Mutating a nanobody against a Clostridiales flavodoxin

The target was a flavodoxin from a Clostridiales bacterium: MNVGIIIFSRTGNTLSVAEKVRDACLAQGHTAVIERISAENEDPNSKLPVRLKNAPDPVRFDAVIFGAPVQGFSLSPIVKAYLTQIPQITGKEVGCFVTQHFPKPWMGGKQAAKQMCSLCQSKGVVVAEIGIINWMNKSRKGQIDDVASMLSRIGG

The starting binder was a nanobody, numbered here sequentially along the chain and not by an antibody scheme: QVQLVETGGGLVQPGGSLKLSCAASGSSFTFGYMGWYRQAPGKQRELVATMFFDGEIVSEDSVKGRFTISRDNAKNTVYLQMNSLKPEDTAVYYCNAASPALPGYEYWGQGTQVTVSS

In silico complex, binder last:
Amino acid sequence: MNVGIIIFSRTGNTLSVAEKVRDACLAQGHTAVIERISAENEDPNSKLPVRLKNAPDPVRFDAVIFGAPVQGFSLSPIVKAYLTQIPQITGKEVGCFVTQHFPKPWMGGKQAAKQMCSLCQSKGVVVAEIGIINWMNKSRKGQIDDVASMLSRIGG
Amino acid sequence: QVQLVETGGGLVQPGGSLKLSCAASGSSFTFGYMGWYRQAPGKQRELVATMFFDGEIVSEDSVKGRFTISRDNAKNTVYLQMNSLKPEDTAVYYCNAASPALPGYEYWGQGTQVTVSS
């Protein structure tokens, strides 16, 4: 399948996971590319409305994997803005993952995952599996490998 | 507007102590966490210690036993007592906070320099 891995990554953690996901998708025989979301202001202190600078079109892909960091106990506002403004994606294969800094899912990761699922549902898809990577967890490499393996089975 | 202001950095000899303070101004609410990160030249910013509103602490192994984090919620202030300082503790120390009351925002101070040198 033609897989789009669409992410926002401020510190590189989400990008590192996306690279592992891409490699796993390629190993499964998919075509896979990483596409970056960007905003005019990416300052986590800013309360200004999000204005996206680059917003990849998910319609171009057979399957889409969305990746986002947790920010302030919540899904990244930049990814929220992106998912809110994309067109309906009913009928596409969709996977998701979130990265959070702190070691336990209740420290923001579970909430961000729920928000991402709700936004995808509002766009016509049900996401059966969402990966959560805890960057400070000693099992981080295993979490990344498991999430990459799970998401590489998209469409299959 | 919330602003975080760090104080207490400086130059100390190895084995010395410093106490960092970070006060939040602009808005009164309880932060879900307040804590400290540090960044040495040419290195990535790393967590030092953070304290959640329920008192749970997350800290790096390299500072356990030497650094103690504490909060005064009435003052929206977090402290870092740094004892037995080593040259590898030299970095800019940044205050960091977030609140479930304002989801999606992380607040960062401008940083305070800590230098541990003979």

The site lay mostly in loops of the target. On one side, target F73, H101, F102, P103, M107 and M136 formed a largely hydrophobic surface, met by the nanobody's Y33 in CDR1, T50, F52 and V58 in CDR2, and framework Y37 and L47. On the other, CDR3 ran along target P44 to K47, Q71 and G72, making backbone hydrogen bonds, while its E106 formed a salt bridge with target R10.

All the structures were computed, and every statement about binding comes from a prediction for the modelled interface, with nothing measured. Each step mutated the parent, meaning the best design up to that point.

Step 1 combined G32Y, F52Y and L102K, and ranked worse than the parent. Binder F52 had rested against target F73, F102 and M107, while G32 only grazed target F73 and L102, in CDR3, grazed target G72. The variant could not be placed reliably. A hydroxyl may be unwelcome in the hydrophobic surroundings of position 52, or a tyrosine too large at 32, but the effects could not be separated.

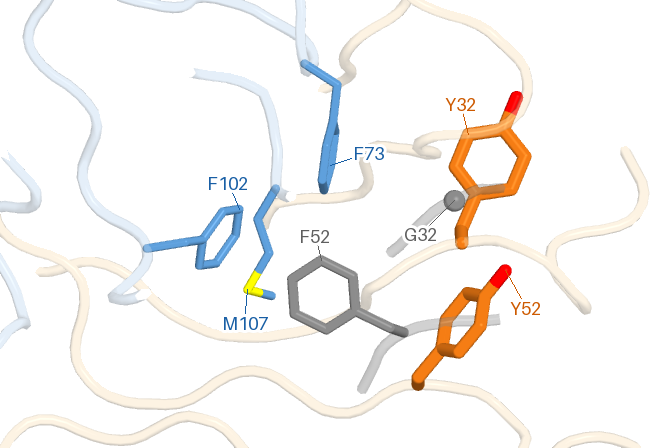
F52Y and G32Y near target F73, F102 and M107, with old side chains in gray, new ones in orange and target residues in blue. Here and below, any dashes link polar atoms that lie close in one sampled model; only those that persist from model to model count as bonds in the text.

Step 2 paired F53Y with Y105V, which was predicted to be tolerated, with essentially no change in rank. Position 53 in CDR2 made no consistent contact with either ring. In CDR3, Y105 had lain against target S46 and K47, whereas the smaller valine only skimmed that loop and target G72. The tyrosine's packing therefore looked dispensable, but without a gain the parent stayed.

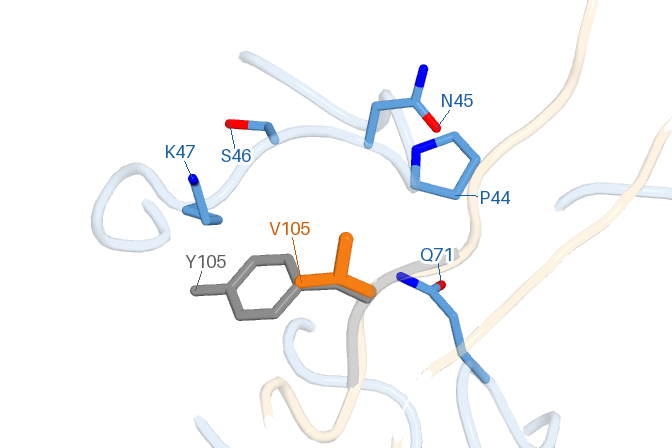
Y105V beside target P44 to K47 and Q71.

Step 3 introduced F52P, L102D and P103E, and predicted affinity decreased sharply. No dependable pose emerged. Proline removed the binder ring that met target F73, F102 and M107, and may also have distorted the strand leading into CDR2. The two acids replaced CDR3 residues that had only brushed target G72 and, for binder P103, S74. I would suspect the loss of F52, though it was not tested alone.

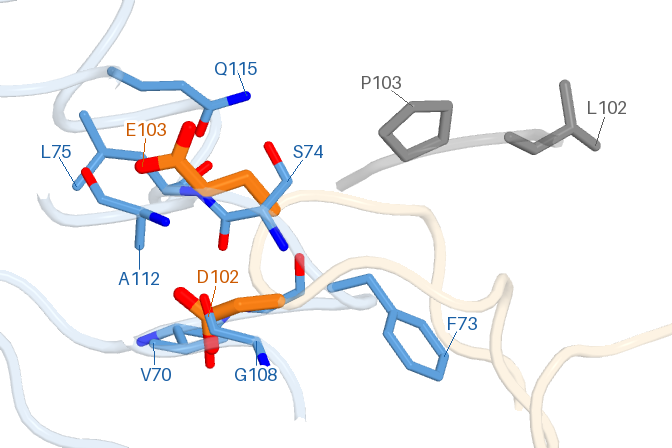
P103E and L102D near target Q71, F73, S74 and Q115, with the variant laid onto the parent's pose.

Step 4 made P100R and Y105V, both in CDR3, and the variant was predicted to bind more tightly. Arginine kept the proline's contact with target F73, which suits a long side chain whose guanidinium can lie against an aromatic ring. V105 gave up the packing with target S46 and K47. In the framework, binder L47 gained target F102 and binder W108 gained target P44. Since Y105V had been neutral alongside F53Y, P100R is the likelier contributor, but it was not isolated. Both mutations were carried forward.

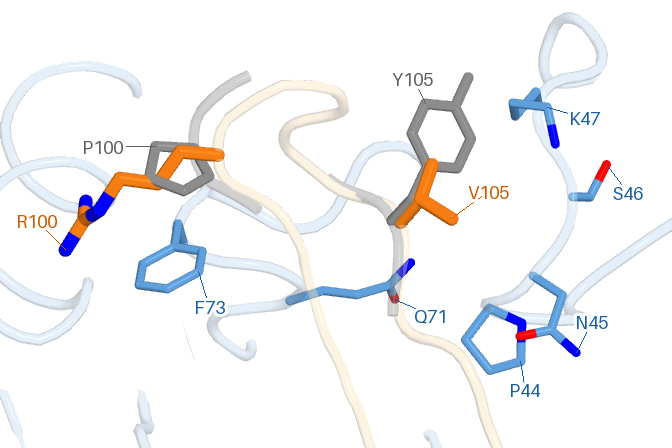
Y105V and P100R with target P44 to K47, Q71 and F73.

With L102E and Y107R in step 5, the design ranked worse. Binder L102 had no stable contact in this parent, and the glutamate reached target K47 to form a salt bridge. R107, like the tyrosine before it, stayed at the fringe of target N45 and K47. Binder V105 gained contact with target K47, but R100 left target F73 and binder E106 lost its hydrogen bond to the target G72 backbone. An exposed ion pair was perhaps poor compensation for those losses.

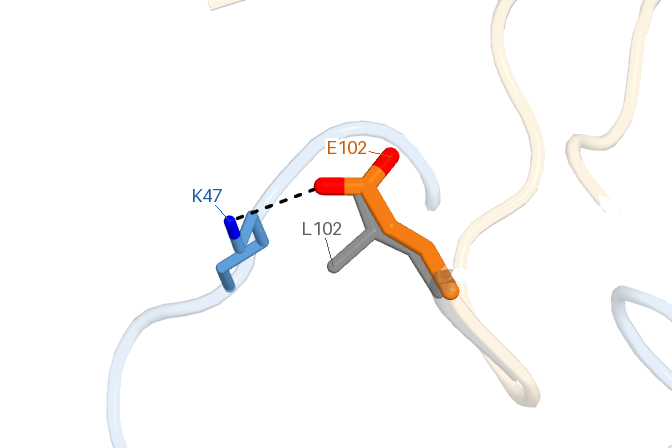
L102E and target K47.

Step 6 tried S59W and G104Q, a pair predicted to be severely damaging. In the parent, binder G104 hydrogen-bonded through its backbone to target Q71 and G72, and S59 in CDR2 sat at the edge of target M136. The variant had no trustworthy pose. Glycine allows close approach and unusual backbone angles, so a side chain there could obstruct the pairing, although the bulky tryptophan could also be responsible.

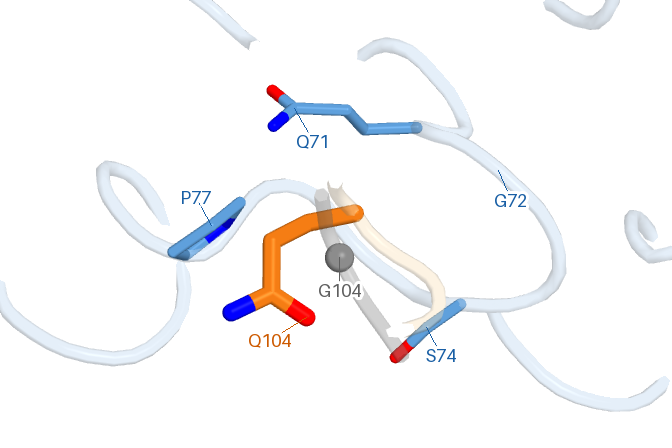
G104Q near target Q71, G72, S74 and P77.

In step 7, S99I and E106R brought a large decrease in predicted affinity. Binder E106 had formed the salt bridge with target R10, lain against Q71 and hydrogen-bonded to the G72 backbone, whereas binder S99 only just reached target F73. With no reliable structure, the cause is an inference, but arginine would put a positive charge near target R10 and could not accept the glutamate's hydrogen bond.

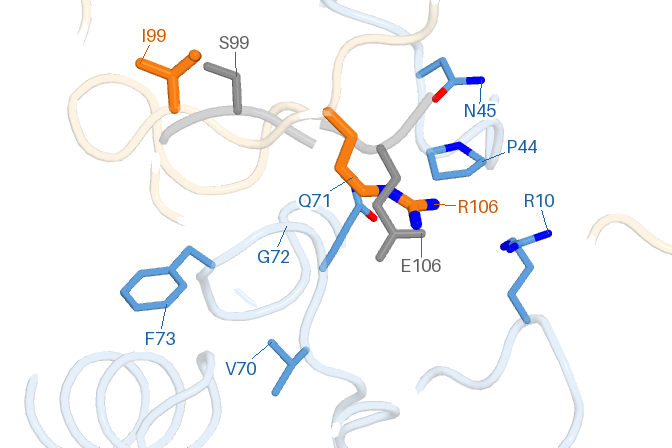
E106R and S99I among target R10, Q71, G72 and F73.

Step 8 changed two CDR3 neighbors, P103L and G104T, and ranked far worse. Binder P103 had touched target G72 and S74 only lightly, while G104 supplied the backbone bonds to target Q71 and G72. The complex could not be modelled with confidence. Together with step 6, this suggested that position 104 has little room for a side chain, though each test included another mutation.

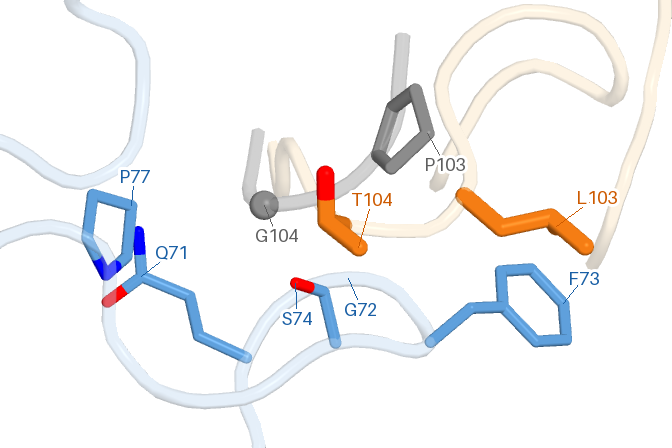
G104T and P103L near target Q71 to S74 and P77, with the variant laid onto the parent's pose.

Step 9 combined D54T, E56T and R100G, and the variant was predicted to bind much more weakly. In CDR2, D54 had made no lasting contact and E56 had leaned on target M107, while R100 in CDR3 covered target F73. No convincing pose remained. Glycine would uncover that ring and loosen CDR3, a plausible explanation, but removing two acids from CDR2 may also have mattered.

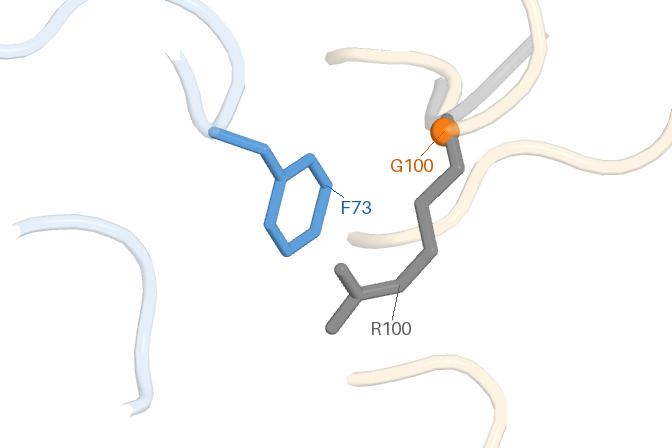
R100G and target F73.

For step 10 the mutations were S59A and Y107D, and predicted affinity decreased steeply. Alanine lost the serine's marginal contact with target M136. Aspartate turned a glancing contact with target N45 and K47 into a salt bridge with K47. Binder F53 gained target F73 and V105 gained target K47, while binder W108 came away from target P44. These changes do not explain so large a drop, but as in step 5, a salt bridge to target K47 came without a better ranking.

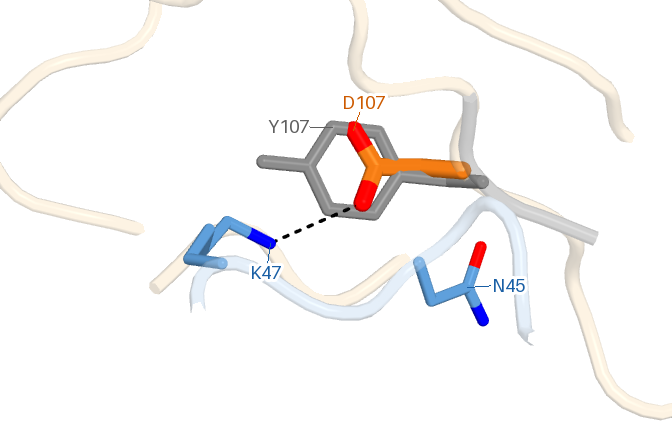
Y107D beside target N45 and K47.

Step 11 made L102E, P103N and Y107R, and this combination was predicted to be advantageous. Binder N103 hydrogen-bonded to target K80 and Q115, where proline had merely brushed target G72 and S74. R107 bonded to the target S46 backbone and lay along K47, and E102 had no consistent partner. The interface shifted as well: binder Y33 gained target G72, F53 gained target F73, and E56 paired with target K104. In exchange, binder F52 left target F73 and G104 lost its bonds to target Q71 and G72.

This variant differed from that of step 5 only by P103N, so the asparagine made the difference in this background. Its amide offers hydrogen bonds that proline cannot, and its freer backbone may have let CDR3 settle differently. All three mutations passed into the new parent.

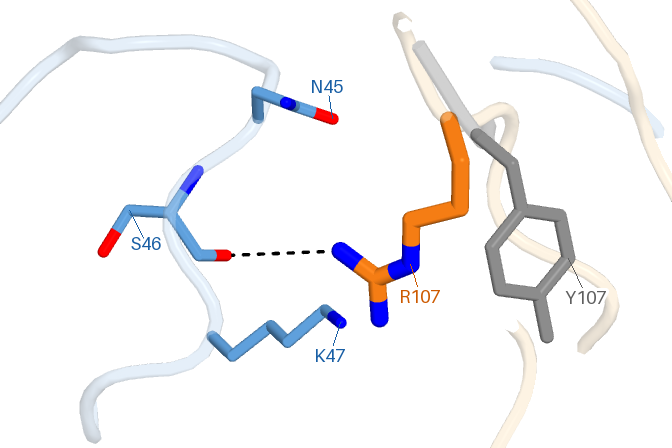
Y107R with target N45, S46 and K47, with the old binder laid onto the new pose.

Step 12, E106D with R107Y, ranked far below that parent. By now binder E106 lay against target Q71 and G72 and made a backbone hydrogen bond with Q71, and the shorter aspartate kept only the G72 contact. Tyrosine lost the arginine's bond to target S46 and its packing along K47, and just grazed N45. Keeping the negative charge did not suffice, and the reach of either long side chain may have been what counted.

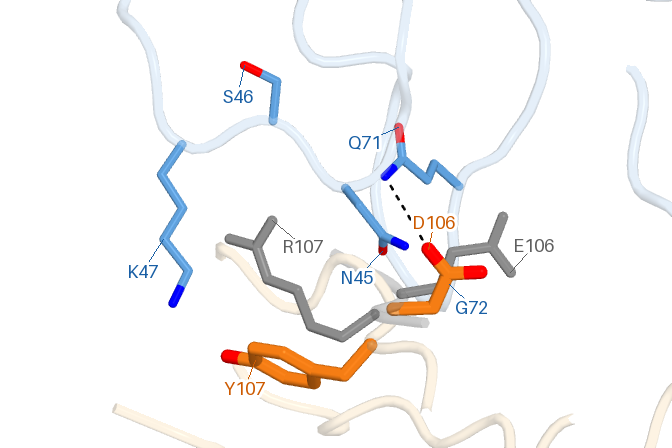
E106D and R107Y near target N45 to K47, Q71 and G72.

Step 13 restored two starting residues through N103P and V105Y, and predicted affinity decreased. Proline lost the hydrogen bonds to target K80 and Q115. Binder V105 had come to rest on target S74 and P77, whereas tyrosine went back to target S46 and K47. Binder F52 regained target F73, G104 bonded to target Q71 and E102 paired with target K47, but Y33, F53 and V58 lost target G72, F73 and M136 respectively. The interface seemed to slip toward its earlier arrangement, consistent with the role inferred for binder N103.

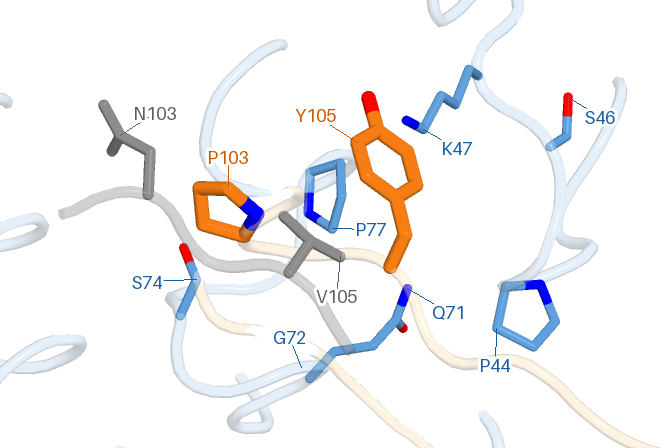
V105Y and N103P with target S46, K47, G72, S74 and P77.

Step 14 introduced E56T and A101Q, and the design ranked better. Threonine gave up the glutamate's salt bridge with target K104 and its contact with M107, and settled against target W106. Binder F52, F53 and D54 closed on the same tryptophan. In CDR3, Q101 made no steady contact, where alanine had grazed target Q111. A short, uncharged residue at 56 may have let CDR2 gather around the indole, although A101Q could have acted indirectly. Both were kept, and the result suggests that E56T alone was not what spoiled step 9.

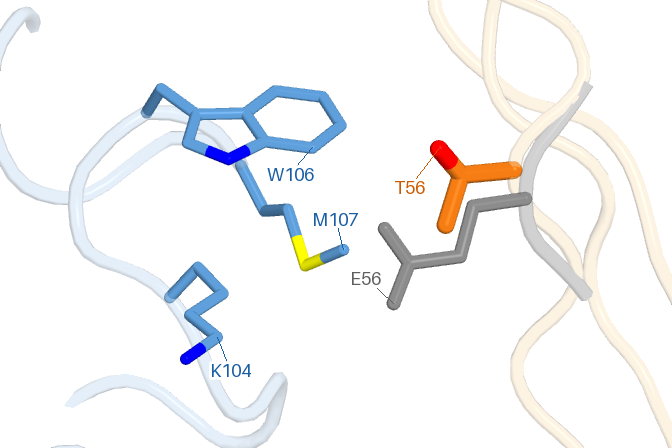
E56T with target K104, W106 and M107.

Step 15 paired Y33I with E106S and was predicted to be strongly damaging. Binder Y33 had spanned target G72, F73 and F102, and binder E106 had lain along target Q71 and G72. The variant could not be positioned reliably. Isoleucine lacks the broad aromatic face and serine the length to fill those places, so either could account for it.

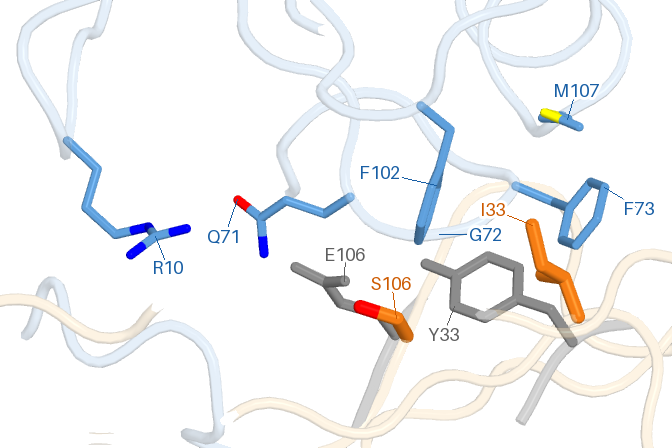
Y33I and E106S near target Q71, G72, F73 and F102, with the variant laid onto the parent's pose.

After Y33F and V58E in step 16, the nanobody was predicted to bind far more weakly. Phenylalanine kept the ring that had met target G72, F73 and F102, dropping only the hydroxyl. Glutamate put a charge where valine had nestled among target P103, M107 and M136. Without a credible pose, burial of that charge seems the likelier cause, but a role for the hydroxyl cannot be excluded.

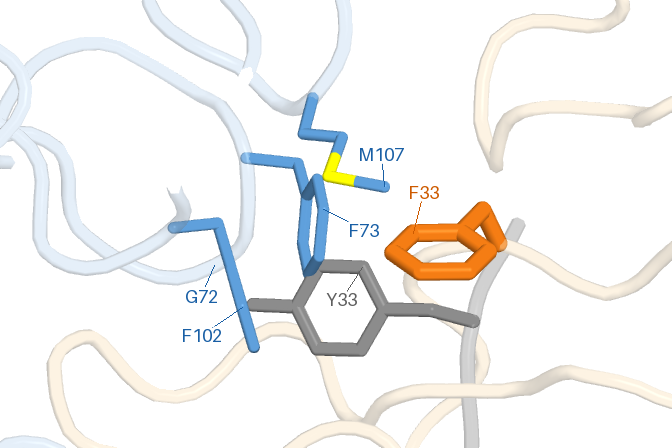
Y33F near target G72, F73, F102 and M107.

The best design overall was that of step 14, carrying E56T, P100R, A101Q, L102E, P103N, Y105V and Y107R. It ranked far better than the start and had a confidently predicted interface: QVQLVETGGGLVQPGGSLKLSCAASGSSFTFGYMGWYRQAPGKQRELVATMFFDGTIVSEDSVKGRFTISRDNAKNTVYLQMNSLKPEDTAVYYCNAASRQENGVERWGQGTQVTVSS

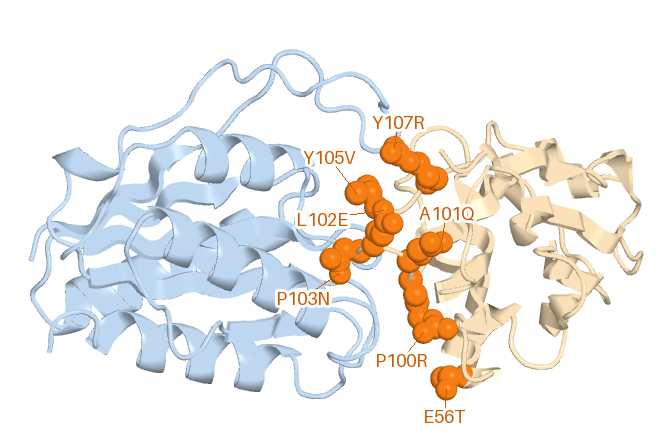
The final complex, with the target in pale blue, the binder in pale orange and the side chains that differ from the start as orange spheres.

For this target, the predictions favor aromatic and nonpolar cover over F73, F102, P103, W106, M107 and M136. On the binder, that means keeping the rings of Y33, F52 and F53, a hydrophobic V58 and a short, neutral T56, supported by framework L47 and by Y37 against target H101.

In CDR3 they favor R100 over target F73, glycine at 104 for close backbone pairing, a compact V105 against target P77, a full-length E106 along target Q71 and G72, and R107 reaching the target S46 backbone. Asparagine at 103 has the most direct support, although its bonds to target K80 and Q115 were not evident in the final model, so its effect on loop shape may matter too.

The predictions argue against charge at binder position 58, side chains at 104, shortening or reversing the charge of E106, and seeking salt bridges to target K47, which never accompanied a gain. Because the mutations came in groups, most of these preferences remain inferences.